User: The target is a DUF882 domain-containing protein from Betaproteobacteria.

Target sequence: MDRRDFLKQGLRLGAAAAGSLVLPAGFTAQAQAAELGFDLTRGSRVLNLTRPESGEKLNIEYMRDGRWLDNSYSYLCWLLRDIHVNKHVAMDYNLIAILDWTQWYLRQYGYTQPLQILSGYRTPYTNEHTEGAKKDSQHLYGKAIDLRIPGVSAEYLGKLFRWLSRGGVGVYPGSNFVHIDTGRVRTWRG

Starting minibinder: QSSLIEKLFSKEELEKIEETLKKRKKEGKSLAEIAEEIKEMLKEFLKEKGIKFGSSSLFEKKGVFLIRVTNENDELFEGLFDLKKE

Computed backbone of the complex, before any changes:
Amino acid sequence: MDRRDFLKQGLRLGAAAAGSLVLPAGFTAQAQAAELGFDLTRGSRVLNLTRPESGEKLNIEYMRDGRWLDNSYSYLCWLLRDIHVNKHVAMDYNLIAILDWTQWYLRQYGYTQPLQILSGYRTPYTNEHTEGAKKDSQHLYGKAIDLRIPGVSAEYLGKLFRWLSRGGVGVYPGSNFVHIDTGRVRTWRG
Amino acid sequence: QSSLIEKLFSKEELEKIEETLKKRKKEGKSLAEIAEEIKEMLKEFLKEKGIKFGSSSLFEKKGVFLIRVTNENDELFEGLFDLKKE
Repeated sequence: MDRRDFLKQGLRLGAAAAGSLVLPAGFTAQAQAAELGFDLTRGSRVLNLTRPESGEKLNIEYMRDGRWLDNSYSYLCWLLRDIHVNKHVAMDYNLIAILDWTQWYLRQYGYTQPLQILSGYRTPYTNEHTEGAKKDSQHLYGKAIDLRIPGVSAEYLGKLFRWLSRGGVGVYPGSNFVHIDTGRVRTWRG
Repeated sequence: QSSLIEKLFSKEELEKIEETLKKRKKEGKSLAEIAEEIKEMLKEFLKEKGIKFGSSSLFEKKGVFLIRVTNENDELFEGLFDLKKE
């Protein structure tokens, strides 16, 4: 049994029984190895997402051998829409890659629950009426997502996305979610 | 532009899909597990008709499932399966 299989076995806890996963404490070496093994150009890519506020759930093969499958981008953009006014935009492709990478990383440690999308695109109206939202929020441009992962703390996700370093990362421990975006690299706590 | 899934599959095949959705939902299976099983059923049904599977997705909202499936030419078929309706 190699080290990778041992770590995967040590992280296999029932979500209901454990309440949270036991994930690697150090991100540097293990997260680097995971990133090096992640390859969008090979095989079938599936996203497994929910919108708790609307009750919507989507499981979709969106890419195969590096090619976007027809209509899948549109379905993902609809799921990530402003659900308060039912309006969507073209979501940044890099955001979708980050979601897939996150699923891929956690799956290696036995975690297969869907990502919970709390917010995606925000119209100016919705953004103005969202407590704590910035006037120039990346959500206005389809470049931000607020998410949580049952059994994984916002603090852990914050460290993971900070290490990934693909844009802004906001950690909201009290509300148990993380903001990610594809703007300039920066971090904050809410 | 989409077509109804009934144009692609027989009533018997659609009933098997609905039965699978009901059974796996009752068993507490995740959406991902259900989607994988549905995908394999769709591939097999299409193979029996000489049609190559393109892609599929499974959407759920409050016990209503939407299945989307394409053939190799990206022709889209959609089917709504309302498990709350008896």

None of these binders has been made or assayed; all structures and binding effects are predictions.

Will binder alanine 35 to threonine, glutamate 60 to tyrosine, lysine 61 to isoleucine and arginine 68 to tryptophan together let it engage the target more strongly?

Reply: No, far less strongly, by prediction. Originally these positions touch target Asn59, Lys57, Glu56 and Tyr75, respectively. The variant cannot be placed reliably, and no single substitution can be blamed. The starting design remains the incumbent.

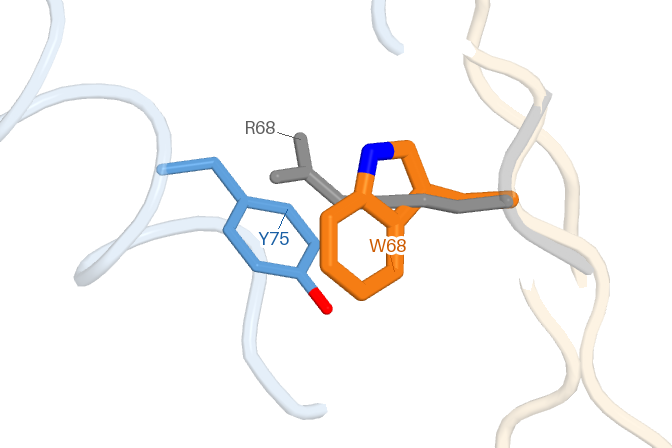
Arginine 68 to tryptophan near target Tyr75, overlaid on the earlier pose, with the old side chain gray, the new orange and target residues blue. Each close-up shows one of several predicted models, with close polar atoms joined by dashes; a bond that most other predictions lack is treated as absent in the text.

User: If glutamate 78 to lysine were the only difference from the incumbent, would binding remain the same?

Reply: Yes, predicted binding is about the same, so the incumbent stays. Either side chain only grazes target Tyr75. Elsewhere, binder Glu75 gains a hydrogen bond to that tyrosine, while binder Asp74 leaves target Asp70.

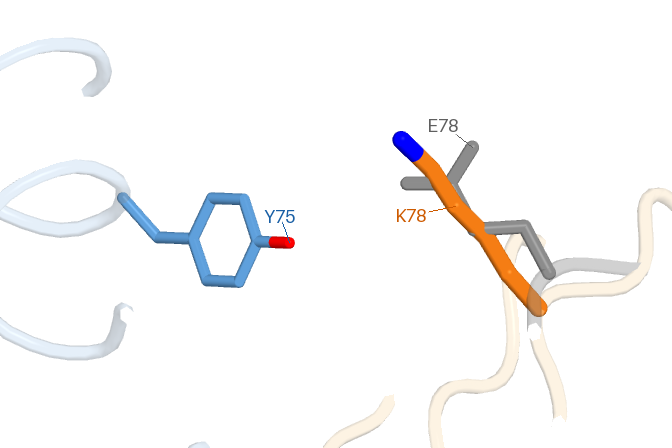
Glutamate 78 to lysine beside target Tyr75.

User: Would you expect phenylalanine 53 to tyrosine to destabilise the complex?

Reply: No, the complex is predicted to be stabilised, and this becomes the incumbent. The binder's loop phenylalanine brushes target Arg64, and tyrosine also brushes target Glu61. Its hydroxyl may suit these polar neighbours.

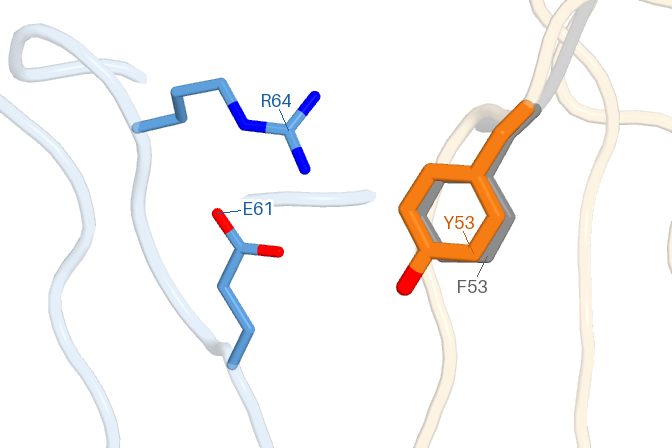
Phenylalanine 53 to tyrosine near target Glu61 and Arg64.

User: Tell me whether phenylalanine 59 to methionine leaves binding better or worse.

Reply: Worse, as modelled, so it is dropped. This binder strand residue trades packing against target Glu56 for target Leu58, which apparently does not make up for the ring.

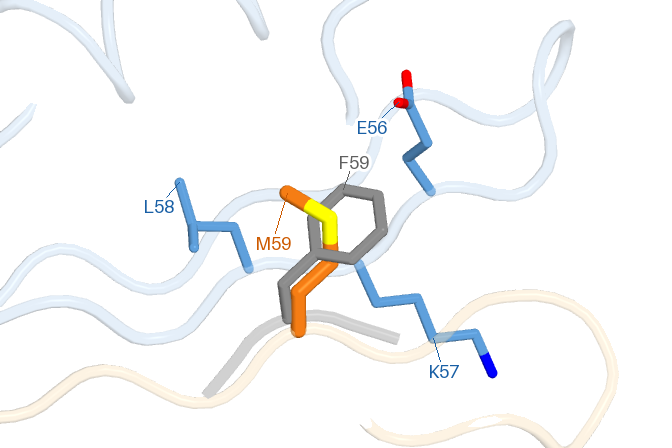
Phenylalanine 59 to methionine with target Glu56, Lys57 and Leu58.

User: What is the expected affinity change for arginine 68 to glutamate?

Reply: A large predicted decrease. Arg68, on the binder's second strand, lies against target Tyr75, while the variant has no dependable pose. A long, positive side chain probably suits that aromatic ring better than a shorter acid.

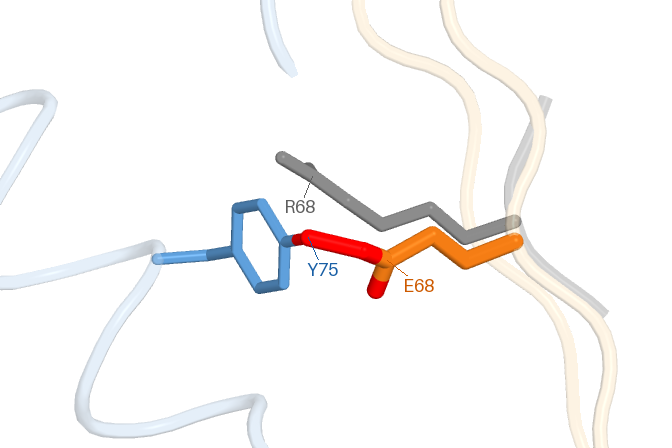
Arginine 68 to glutamate beside target Tyr75.

User: Will leucine 58 to asparagine let the binder engage more strongly?

Reply: No, far less strongly in the model. Binder Leu58 pairs with target Asn59 through a backbone hydrogen bond, and the variant finds no convincing placement. Asparagine could make the same bond, so leucine's side chain may help position the strand.

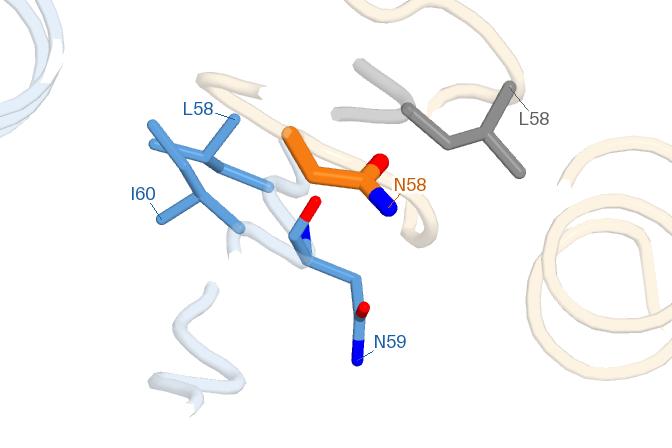
Leucine 58 to asparagine on the earlier pose, with target Leu58, Asn59 and Ile60.

User: With only leucine 31 to tyrosine, would binding remain the same?

Reply: No, it is predicted to fall sharply. Leu31, on the binder's second helix, rests on target Lys57, Leu58 and Asn59. Tyrosine keeps that packing and hydrogen-bonds to the backbone of target Lys57, while binder Lys61 gains a salt bridge with target Glu56. These gains leave the loss unexplained.

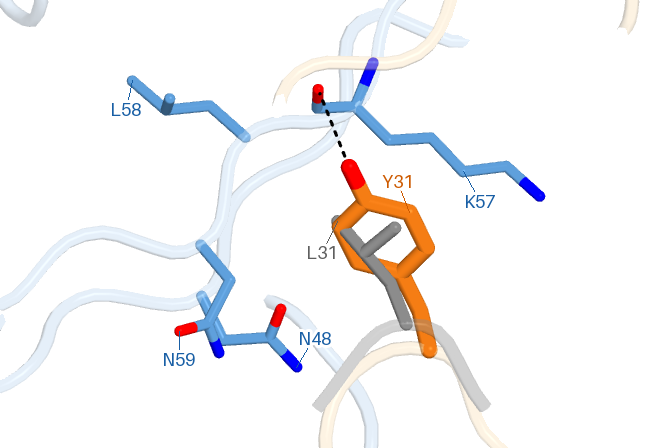
Leucine 31 to tyrosine with target Asn48, Lys57, Leu58 and Asn59.

User: Would you expect serine 57 to tryptophan to destabilise the complex?

Reply: Yes, severe destabilisation is predicted. From the binder's first strand, serine touches target Ile60, and tryptophan additionally reaches target Asp70 and Tyr75. Its bulk may disturb how the strand sits.

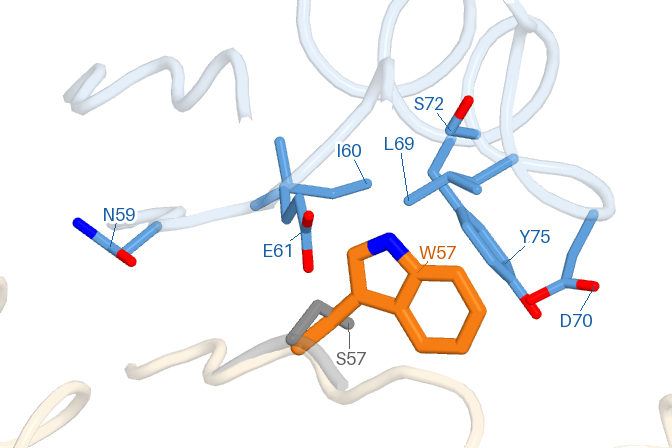
Serine 57 to tryptophan among target Ile60, Asp70 and Tyr75.

User: Does glutamate 78 to leucine leave binding better or worse?

Reply: Worse, by prediction. This position on the binder's third strand loses its faint contact with target Tyr75. Since lysine is tolerated, a long polar side chain may matter more than the sign of its charge.

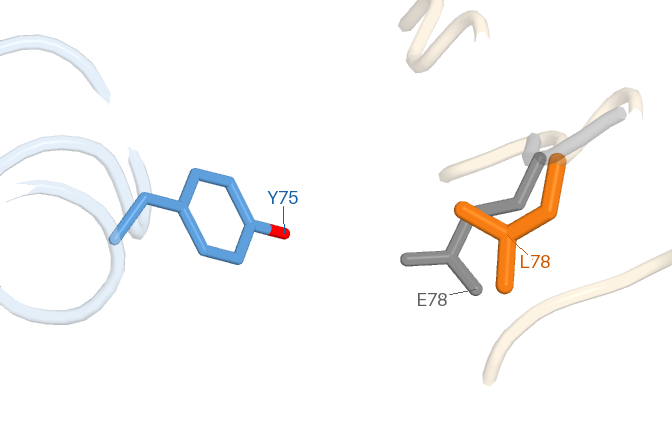
Glutamate 78 to leucine near target Tyr75.

User: What affinity change is expected for lysine 61 to glutamate?

Reply: A computed decrease. Both side chains lie against target Glu56, but glutamate brings two negative charges together, which is probably unfavourable.

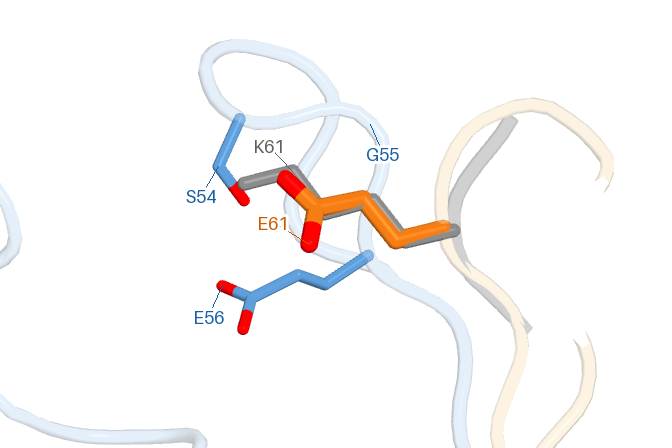
Lysine 61 to glutamate with target Ser54, Gly55 and Glu56.

User: Will leucine 58 to phenylalanine let the binder engage more strongly?

Reply: No, predicted engagement is far weaker. The incumbent's backbone pairing with target Asn59 gives way to an uncertain pose. With both polar and aromatic replacements losing, leucine's shape seems important.

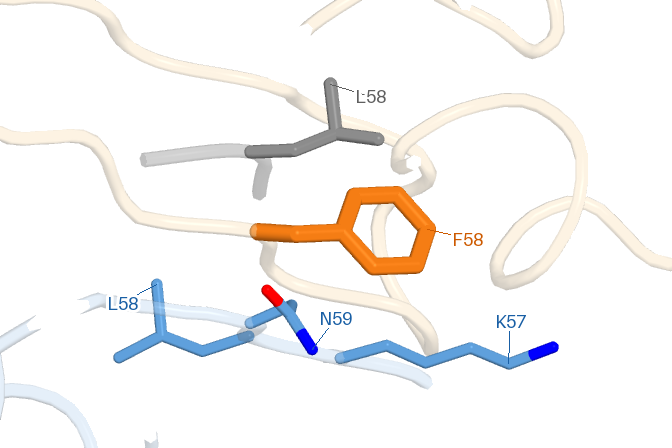
Leucine 58 to phenylalanine on the earlier pose, with target Lys57, Leu58 and Asn59.

User: If phenylalanine 59 to leucine were the only difference, would binding remain the same?

Reply: No, modelled binding drops steeply. Binder Phe59 sits against target Glu56, whereas the leucine variant cannot be docked with confidence. Hydrophobicity alone appears insufficient here.

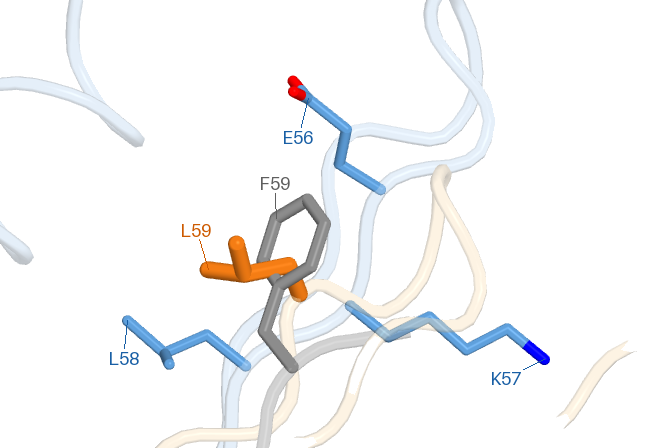
Phenylalanine 59 to leucine on the earlier pose, with target Glu56, Lys57 and Leu58.

User: Would you expect lysine 61 to isoleucine to destabilise the complex?

Reply: Yes, the predicted destabilisation is large. Packing against target Glu56 dwindles to glancing contact with target Ser54, Gly55 and Glu56. Glutamate keeps the packing and costs less, suggesting that reach matters as well as charge.

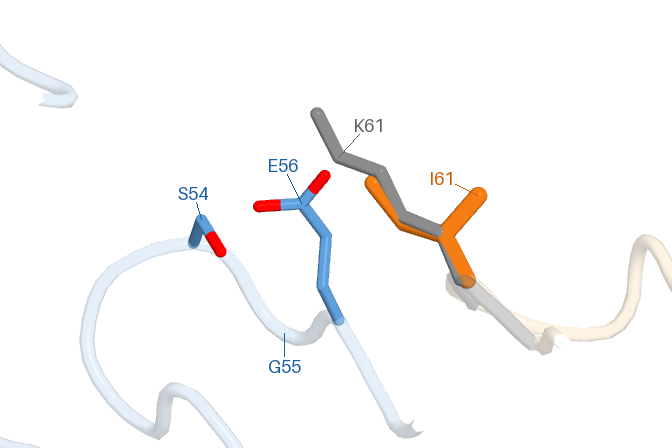
Lysine 61 to isoleucine with target Ser54, Gly55 and Glu56.

User: Tell me whether aspartate 74 to arginine leaves binding better or worse.

Reply: Better, as predicted, so Arg74 joins Tyr53 in the incumbent. Asp74, on the binder's third strand, presses against target Asp70. Arginine only skims it, plausibly relieving repulsion. Binder Ser55 also gains packing against target Leu69.

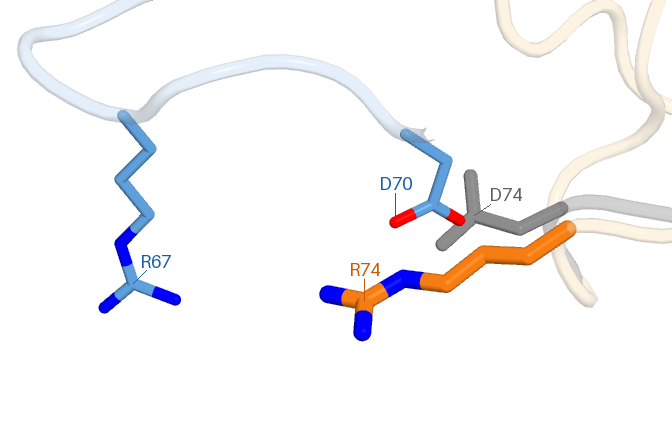
Aspartate 74 to arginine near target Arg67 and Asp70.

User: What is the expected affinity change for lysine 7 to glutamate, phenylalanine 59 to methionine, leucine 66 to valine and arginine 74 back to aspartate?

Reply: A predicted increase, and all four enter the incumbent. Binder Met59 keeps phenylalanine's contact with target Glu56 and adds target Leu58 and Tyr75. Binder Val66 newly grazes that tyrosine, while loop position 7 has no lasting target contact either way. Binder Asp74 again sits near target Asp70, but now hydrogen-bonds to target Asn71.

Elsewhere, binder Ser56 pairs backbones with target Glu61, binder Ser57 meets target Tyr75, and binder Leu76 meets target Asn71, while binder Ser55 leaves target Leu69. Only Glu7 and Val66 distinguish this binder from the losing methionine variant of round four. The smaller valine may make room for methionine, but neither substitution is isolated.

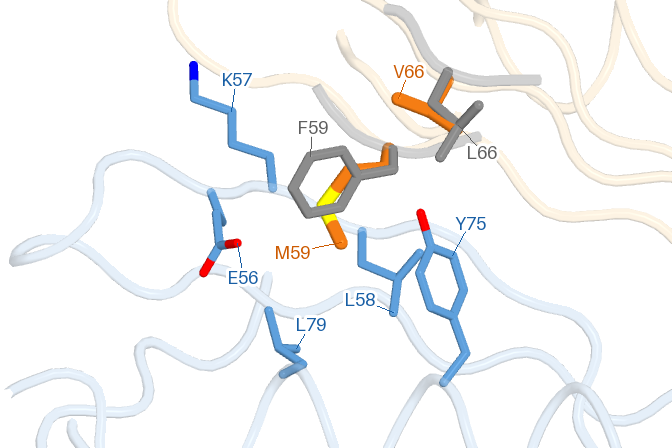
Phenylalanine 59 to methionine and leucine 66 to valine, with target Glu56, Leu58 and Tyr75.

User: Will alanine 32 to glutamate, tyrosine 53 to phenylalanine, methionine 59 to tyrosine and arginine 68 to phenylalanine strengthen engagement?

Reply: No, modelled engagement weakens, and the incumbent stands. The pose shifts. Binder position 53 loses the hydrogen bond it has by now formed with target Glu61. Binder Tyr59 hydrogen-bonds to target Glu56 but gives up target Leu58 and Tyr75, while binder Phe68 keeps target Tyr75 and adds target Leu11. Binder position 32 exchanges light contact with target Asn48 and Asn59 for a salt bridge to target Arg107. Other salt bridges appear, but binder Ser56 loses its backbone pairing. The cause cannot be narrowed to one substitution.

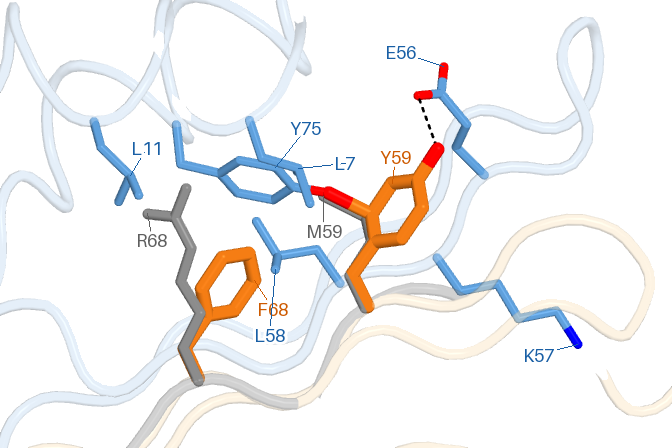
Methionine 59 to tyrosine and arginine 68 to phenylalanine near target Leu11, Glu56 and Tyr75, with the old binder laid onto the new pose.

User: With lysine 25 to tyrosine, glutamate 33 to alanine, serine 55 to valine and arginine 68 to phenylalanine, would binding remain the same?

Reply: No, a large decrease is predicted. Binder Tyr25 removes a like charge near target Lys57 but makes no stable contact, and binder position 33 has none before or after. Binder Val55 keeps target Glu61 and adds target Leu69, and binder Phe68 still meets target Tyr75. Despite new salt bridges, binder Ser56, Ser57 and Met59 lose their respective contacts with target Glu61, Tyr75 and Glu56. That may explain the drop, though it singles out no substitution.

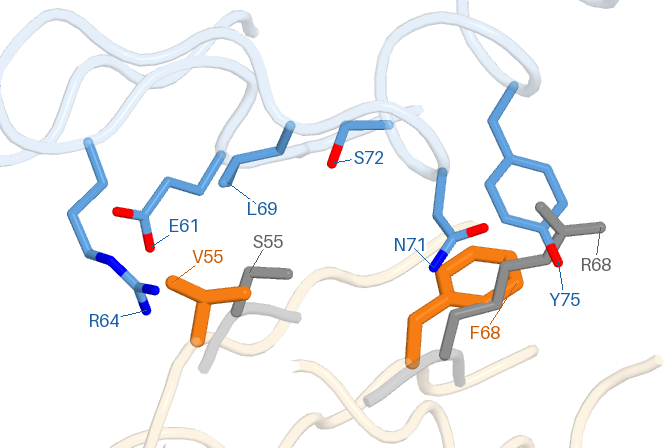
Serine 55 to valine and arginine 68 to phenylalanine, with target Glu61, Leu69 and Tyr75.

User: Which design is best overall, and what does this target want?

Reply: The incumbent from round fifteen, predicted to bind far better than the start, with a confidently modelled interface: QSSLIEELFSKEELEKIEETLKKRKKEGKSLAEIAEEIKEMLKEFLKEKGIKYGSSSLMEKKGVFVIRVTNENDELFEGLFDLKKE

It carries lysine 7 to glutamate, phenylalanine 53 to tyrosine, phenylalanine 59 to methionine and leucine 66 to valine.

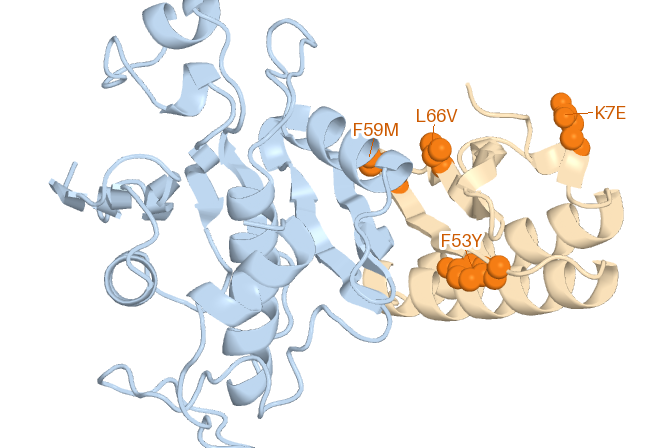
The final complex, with the target pale blue, the binder pale orange and side chains that differ from the start as orange spheres.

The predictions favor a binder strand whose Ser56, Leu58 and Glu60 pair backbones with target Glu61, Asn59 and Lys57. Along that binder strand, they prefer a small residue at 57, leucine at 58 and a long, positive residue at 61 beside target Glu56. Binder position 59 prefers phenylalanine among single substitutions, with methionine succeeding alongside Val66 and Glu7.

Around the strand, they favor binder Leu31 over target residues 57 to 59, binder Tyr53 by target Glu61, and binder Arg68 on target Tyr75. At binder position 74, arginine helps on its own, though the best design has aspartate bonded to target Asn71.

They disfavor bulky aromatics at binder positions 31, 57 and 58, acids at 61 and 68, asparagine at 58, leucine at 59 or 78, and isoleucine at 61. Extra contacts alone do not ensure stronger predicted binding.